# Tuning an antibody against a SocA-like Panacea domain protein

The target is a bacterial antitoxin SocA-like Panacea domain-containing protein.

Target sequence: MNTAFQVADYFLHKASQEEDGSELISNLKLQKLIYYAQGFHLAMYGKPLFAEVIEAWTHGPVCPVLYHAKKQHKNEAVAPNPDFDASVFNKEQQDLLNEIYEVYGQFSAWKLRNLTHTESPWLDNIDSESNKVISHDDLKDYFKNQLN

Starting antibody Fv: VH: DVQLQESGPSLVKPSQTLSLTCSVTGDVNKYTDYSWIRKFPGNRLEYMGYVDFDGDPYYNPSLKSRISITRDTSKNQYYLDLNSVTTEDTATYYCANNLFKYWGQGTLVTVSA VL: DIVLTQSPATLSVTPGNSVSLSCRASQSIDLLLHWYQQKSHESPRLLIKYANRLMSGIPSRFSGSGSGTDFTLSINSVETEDFGMYFCQQLYSLPFTFGGGTKLEIK

Modelled complex:
Amino acid sequence: MNTAFQVADYFLHKASQEEDGSELISNLKLQKLIYYAQGFHLAMYGKPLFAEVIEAWTHGPVCPVLYHAKKQHKNEAVAPNPDFDASVFNKEQQDLLNEIYEVYGQFSAWKLRNLTHTESPWLDNIDSESNKVISHDDLKDYFKNQLN
Amino acid sequence: DVQLQESGPSLVKPSQTLSLTCSVTGDVNKYTDYSWIRKFPGNRLEYMGYVDFDGDPYYNPSLKSRISITRDTSKNQYYLDLNSVTTEDTATYYCANNLFKYWGQGTLVTVSA
Amino acid sequence: DIVLTQSPATLSVTPGNSVSLSCRASQSIDLLLHWYQQKSHESPRLLIKYANRLMSGIPSRFSGSGSGTDFTLSINSVETEDFGMYFCQQLYSLPFTFGGGTKLEIK
Repeated sequence: MNTAFQVADYFLHKASQEEDGSELISNLKLQKLIYYAQGFHLAMYGKPLFAEVIEAWTHGPVCPVLYHAKKQHKNEAVAPNPDFDASVFNKEQQDLLNEIYEVYGQFSAWKLRNLTHTESPWLDNIDSESNKVISHDDLKDYFKNQLN
Repeated sequence: DVQLQESGPSLVKPSQTLSLTCSVTGDVNKYTDYSWIRKFPGNRLEYMGYVDFDGDPYYNPSLKSRISITRDTSKNQYYLDLNSVTTEDTATYYCANNLFKYWGQGTLVTVSA
Repeated sequence: DIVLTQSPATLSVTPGNSVSLSCRASQSIDLLLHWYQQKSHESPRLLIKYANRLMSGIPSRFSGSGSGTDFTLSINSVETEDFGMYFCQQLYSLPFTFGGGTKLEIK
């Protein structure tokens, strides 16, 4: 099982490879990309890509451990990890992460935030006063319907 | 359960600064943003802006040079300052969480000489 | 700014009848629209979030539909406590603008 930081590093690396200057990824956008990666991985393979929890926050799903580690960047681009190693992911996982980046990486952080606000994982958990954690079952149930 | 309550003066003179406080009690989520909204006579609602949980604000461009929204998270208090008011700033002022589920009761502020 | 146009401005109805209130956006806002009820001397009450999601504690006679630019709030079998102002608000882009409102009143 990988970590949310390894998944984030993958997306930061993909962004650094862009020719047109759309390579910059904010902390907010990064949170959305890893959310989609976890959701689809649960839907496709029945198990999580990473163990760190995702919570429903005001601006969409967030991995708090990753958010706090990256929050010094706020609205600024998050720097790629110079020690990035894609081999921590198998081929199926790399194919998934590439697809997530192609489909969702084209959107701004604000557009991704808007998308998540109409999806059940966030909607069903944002009003909880005691537990904002988006469960693996919530993710799996929603994202299985997105595979059709 | 979360409760919001606006407080401040009900009467402000033209050219002065309108200052309001939103006090939040109950099961407060520290990652919540808070918004200010006002309702003019004639039932027109205007979104004024917010302050996020990190203390960074957004201001409606129509108010940008006059408005300041701040927070004191340790007190669960959220502040609105509106500078250089005129009679056209007479309105009922509301605070709300940024999901708009919880609203204060509103406070009427009249700007009059 | 995204402009929300509500129609009609006033809607007179006999209790027991059903009504539909319209909100039209100046551009697509996907499903990012809230509906509120506001009675005299009260704060707005969120009825429906994200076009069609009924808030907890709101009677099932309220429902929302639409997407993109055209949205409808429906009230089946209006009750006397339903009279008041109804507003829509878009959450698609800042500032999160409101519609001009529809007054629902007894006929």

The site spans a loop at W57–H59, a patch from Y67 to K74, a helical stretch from W110 to D124 and the loop that follows. Target residues have no prefix, while H: and L: mark the antibody's heavy and light chains, each numbered sequentially. All structures and outcomes here are computed predictions, untested by experiment.

Each variant is compared with its parent sequence, the best design up to that point.

## CDR-H1 and CDR-L2

What happens when H:Y31F and L:Y50F remove the tyrosine hydroxyls?

Prediction: Predicted affinity is about the same. L:F50 lets go of H117 but stays against W122 and L123, while H:F31 leaves W57 and H68 for N131. New contacts elsewhere, including a salt bridge from H:K101 to E129, may offset the losses. Neither mutation is kept.

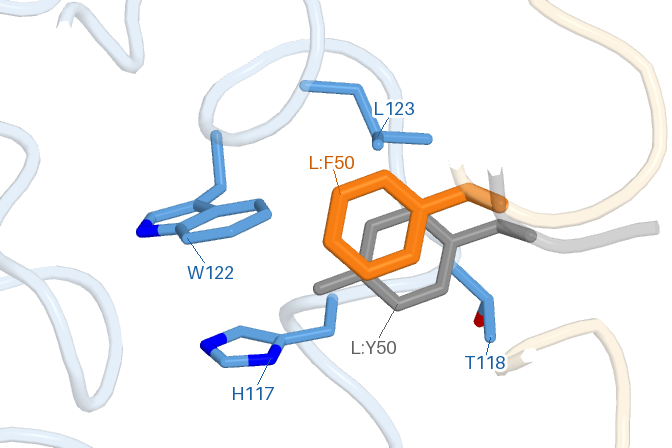
L:Y50F beside H117, T118, W122 and L123, with the old side chain gray, the new one orange and target residues blue. Each close-up shows one of several predicted models, with close polar atoms joined by dashes; the description keeps to bonds found in a majority of the models.

What does a negative charge from H:N29D do?

Prediction: Predicted affinity is higher, and H:N29D joins the parent sequence. The asparagine only grazes K132, whereas the similarly sized aspartate forms a salt bridge with it. H:T32 also gains a hydrogen bond to T58, and both contacts plausibly help.

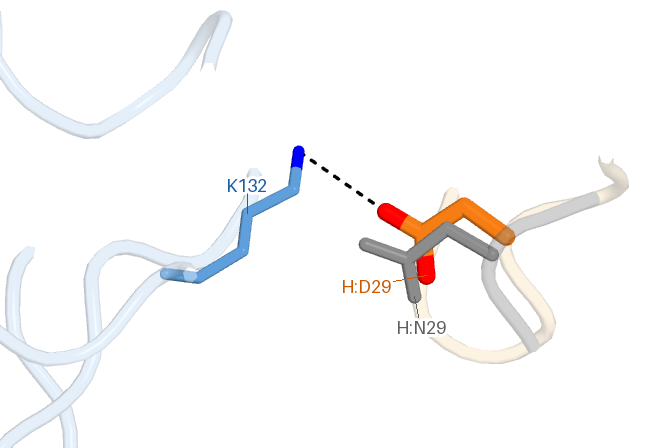
H:N29D beside K132.

## The light chain along the helices, with heavy-chain loops

How do L:L31K and L:R53Y fare together?

Prediction: This variant has lower predicted affinity and is dropped. L:K31 gives up most of the leucine's packing against T118. L:Y53 still meets L123, but offers D124 a hydrogen bond in place of a salt bridge. L:L91 also loses its backbone hydrogen bond to R113. Either mutation could be responsible.

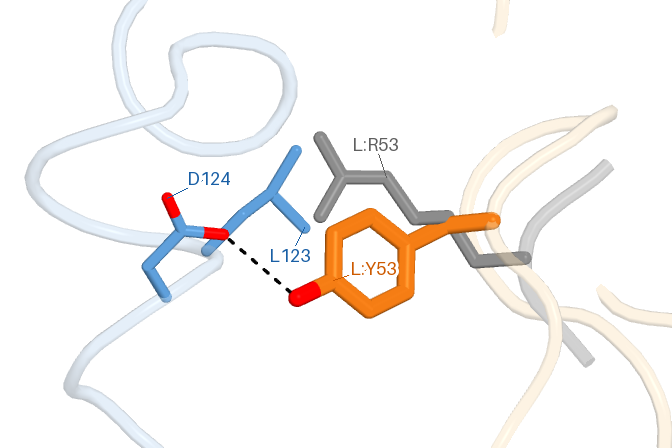
L:R53Y with L123 and D124.

What follows from L:L32F with L:Y92I?

Prediction: Predicted affinity is far lower, so the parent sequence stands. L:F32 still rests against N114 and T118, and L:I92 retains the backbone hydrogen bonds to W110 and N114. Nearby, however, the L:D30 salt bridge to K111 and the L:L91 bond to R113 disappear. The bulkier ring or the branched isoleucine may shift these loops.

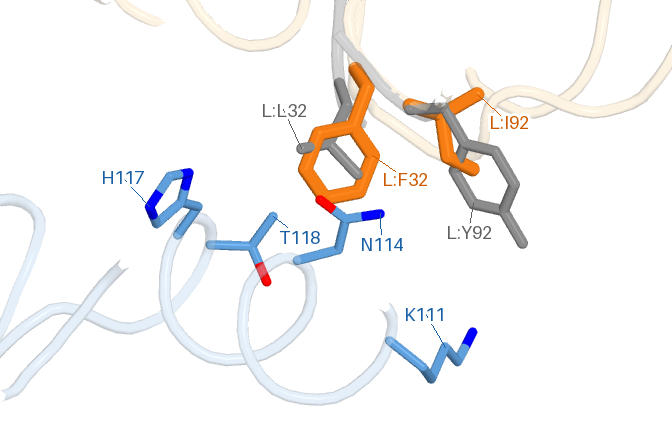
L:L32F and L:Y92I among K111, N114, H117 and T118.

What about L:L32H, paired with H:D54E?

Prediction: The pair gives higher predicted affinity, and both mutations are carried forward. L:H32 preserves the packing against N114 and T118 and adds a hydrogen bond to the N114 backbone, although L:L91 loses its bond to R113. H:E54 bonds to Y67 as the aspartate does. A polar ring may suit this polar stretch of helix, but its effect is not isolated.

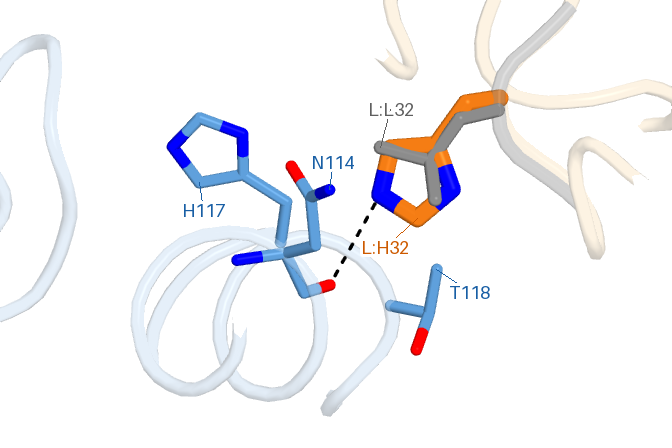
L:L32H near N114, H117 and T118.

What is the effect of H:N98G and L:Y92D?

Prediction: Predicted affinity is higher, and both enter the parent sequence. H:G98 largely withdraws from T58, L:D92 keeps the backbone bonds to W110 and N114, and H:D33 settles against H59. These contacts do not clearly explain the gain. Glycine's flexibility or an acid near K111 might contribute.

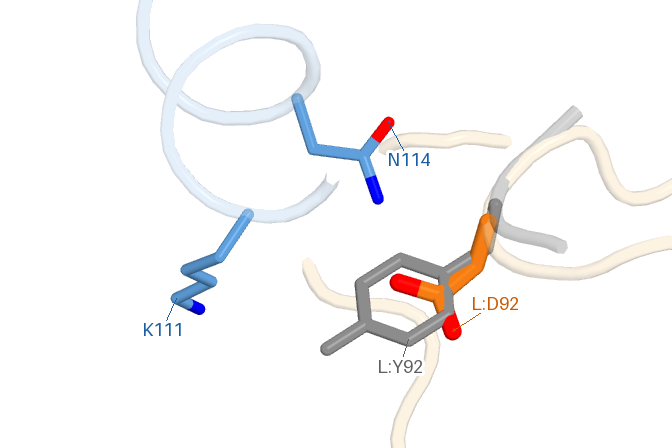
L:Y92D with K111 and N114.

## Around W57 and W110

How does the design respond to H:Y31F with H:D33Q?

Prediction: Predicted affinity is lower, and the variant is set aside. H:F31 stays against W57 and H68 but cannot hydrogen bond to H68. H:Q33 still bonds to H59, while its packing moves to T58. Since H:Y31F is tolerated in an earlier pairing, losing the short, charged aspartate may matter more, though the backgrounds differ.

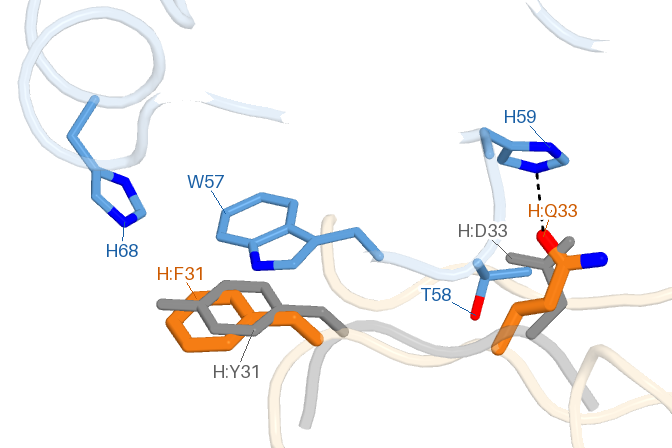
H:Y31F and H:D33Q with W57, T58, H59 and H68.

What does L:S93E do?

Prediction: It leaves predicted affinity essentially unchanged and is not kept. Serine and glutamate both merely brush W110, and the added charge finds no partner.

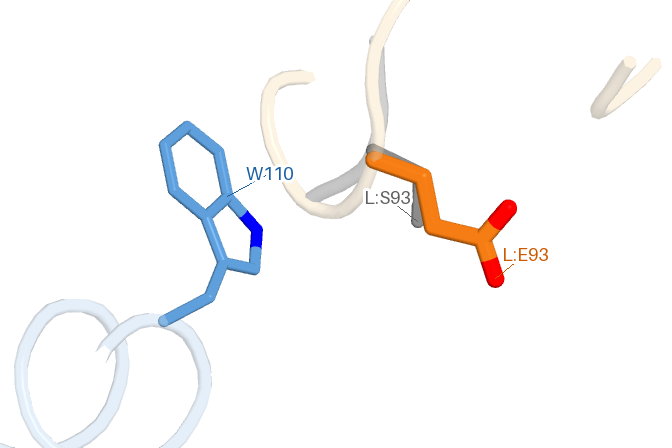
L:S93E next to W110.

## CDR-L2, CDR-H1 and CDR-L3

What comes of the smaller side chains in L:Y50T and L:R53I?

Prediction: Predicted affinity holds about level, and the parent sequence stays. L:T50 loses the hydrogen bond to H117 and close packing with H117, W122 and L123. L:I53 still touches L123 but cannot form the D124 salt bridge. The contacts do not explain why these losses cost so little.

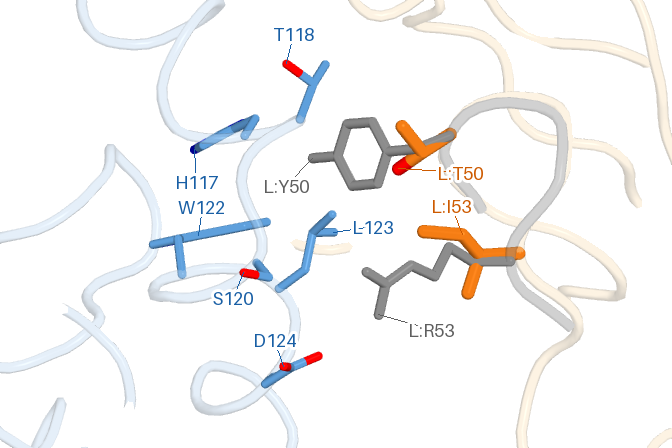
L:Y50T and L:R53I facing H117, T118, S120, W122, L123 and D124.

What if H:D29N restores the asparagine, alongside L:L94I?

Prediction: There is little change in predicted affinity, and neither is adopted. H:N29 trades the K132 salt bridge for a hydrogen bond to N131, L:I94 stays against W110, and L:L91 regains its bond to R113. The new bonds may compensate, so the salt bridge seems dispensable in this setting.

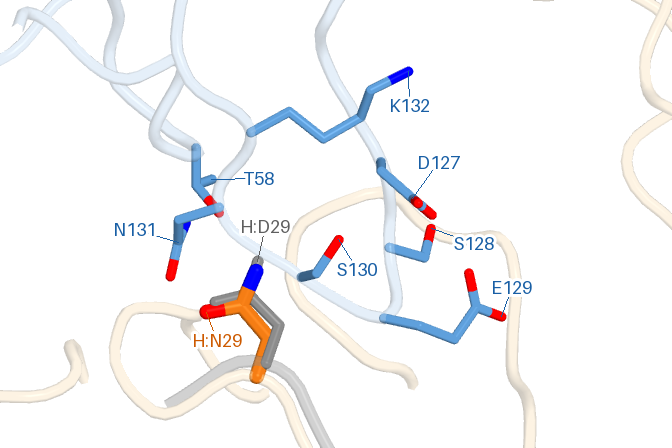
H:D29N with T58 and the loop from D127 to K132.

How does L:Y50Q fare alone?

Prediction: Predicted affinity is similar, so the tyrosine remains. Glutamine lies against H117 and L123 without the H117 hydrogen bond or the W122 contact. L:K49 picks up L123, while L:H32 loses its bond to N114. Neither a ring at L:50 nor that histidine bond appears essential.

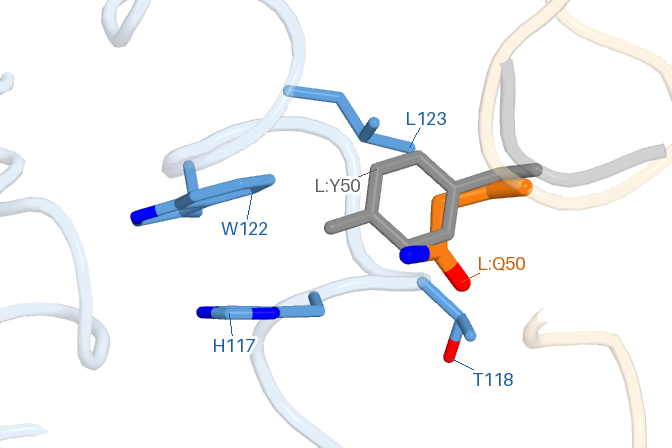
L:Y50Q with H117, T118, W122 and L123.

What does lengthening an acid through H:D27E do?

Prediction: Predicted affinity hardly moves, and the mutation is left out. Either acid makes only glancing contact with E129, so length probably matters little here.

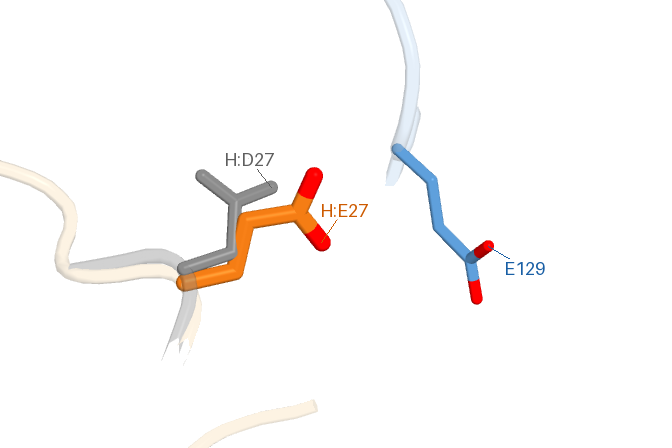
H:D27E near E129.

## CDR-H2 and the light-chain loops

What results from H:E54M with L:F96G?

Prediction: Predicted affinity is far lower, and both are discarded. H:M54 remains against K74 but loses the hydrogen bond to Y67. L:G96 has no side chain to cover W110, and the L:D30 salt bridge to K111 breaks. New heavy-chain contacts with H59 and N75 apparently cannot compensate. Uncovering the tryptophan is a plausible cost, though either mutation may contribute.

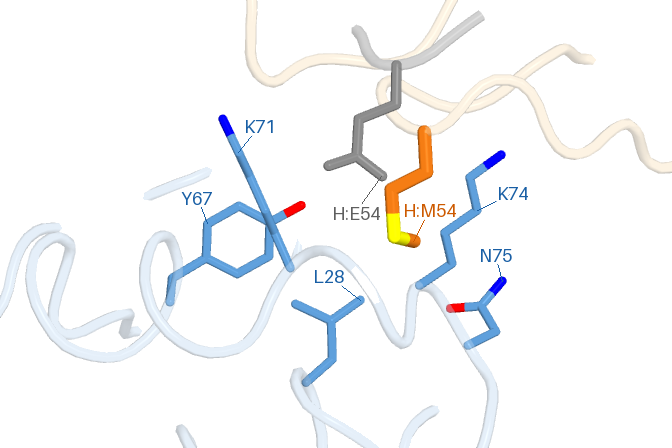
H:E54M among target residues L28, Y67, K71, K74 and N75.

What happens when L:L91D and L:L94E replace leucines with acids?

Prediction: The variant roughly matches the parent sequence in predicted affinity and is not retained. L:D91 gains a salt bridge and a backbone hydrogen bond to R113, while L:E94 still leans on W110. The cost of stripping water from the acids may cancel the benefit.

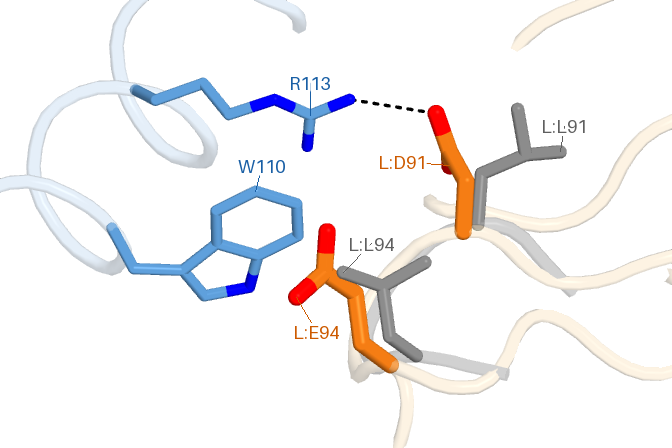
L:L91D and L:L94E with W110 and R113.

How do H:D52W and L:Y50H act together?

Prediction: Predicted affinity is lower, leaving the parent sequence in place. H:W52 reaches H59, whereas the aspartate has no lasting target contact. L:H50 keeps W122 and L123 but loses H117. L:L91 regains R113, and L:D30 parts from K111. Given the tolerance at L:50, the bulky tryptophan is the likelier cause, though it is not tested alone.

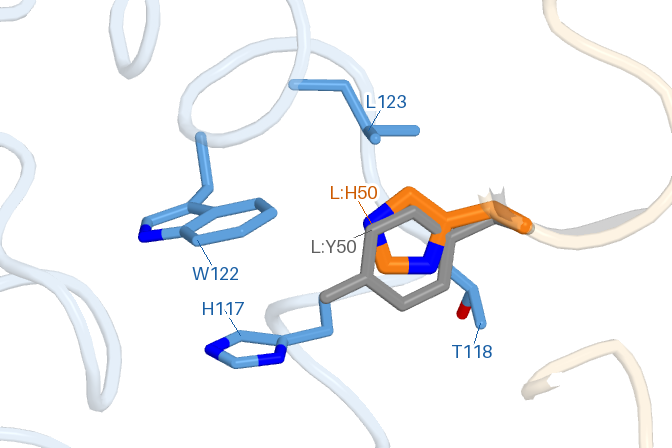
L:Y50H beside H117, T118, W122 and L123.

## The whole interface

The best design carries H:N29D, H:D54E, H:N98G, L:L32H and L:Y92D. Its predicted affinity is far higher than the starting antibody's, and its interface is modelled with confidence.

Final sequence: VH: DVQLQESGPSLVKPSQTLSLTCSVTGDVDKYTDYSWIRKFPGNRLEYMGYVDFEGDPYYNPSLKSRISITRDTSKNQYYLDLNSVTTEDTATYYCANGLFKYWGQGTLVTVSA VL: DIVLTQSPATLSVTPGNSVSLSCRASQSIDLHLHWYQQKSHESPRLLIKYANRLMSGIPSRFSGSGSGTDFTLSINSVETEDFGMYFCQQLDSLPFTFGGGTKLEIK

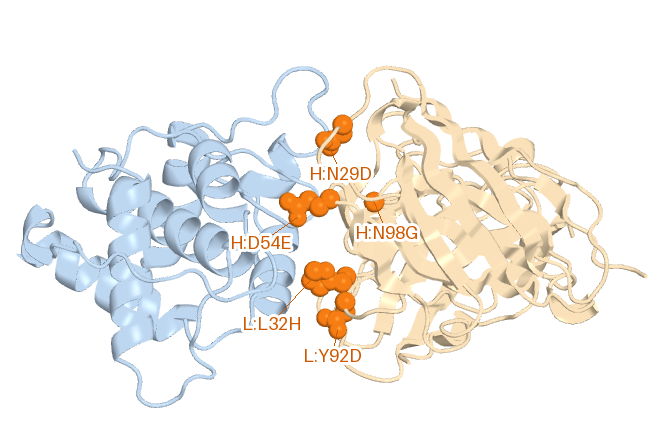
The final complex, with the target pale blue, the binder pale orange and side chains that differ from the start as orange spheres.

The predictions favor aromatic and aliphatic side chains over the target's tryptophans: H:Y31 and H:F53 at W57, H:L99 at W122, and L:F96 at W110. Around these, they favor acids facing lysines, with H:D29 at K132, H:D56 at K74 and L:D30 at K111. Every variant that breaks the last pairing has lower predicted affinity, although L:D30, like H:F53, H:D56 and H:L99, is never mutated itself.

They also favor a short acid at H:33 beside H59, histidine at L:32 together with glutamate at H:54, and glycine at H:98 together with aspartate at L:92. Positions H:27, L:50, L:93 and L:94 look permissive, and an extra salt bridge does not guarantee a gain.

On the evidence of paired mutations, the changes to avoid are removing the ring at L:96 or the polar group at H:54, combining phenylalanine at L:32 with isoleucine at L:92, placing lysine at L:31 against T118, and adding tryptophan's bulk at H:52.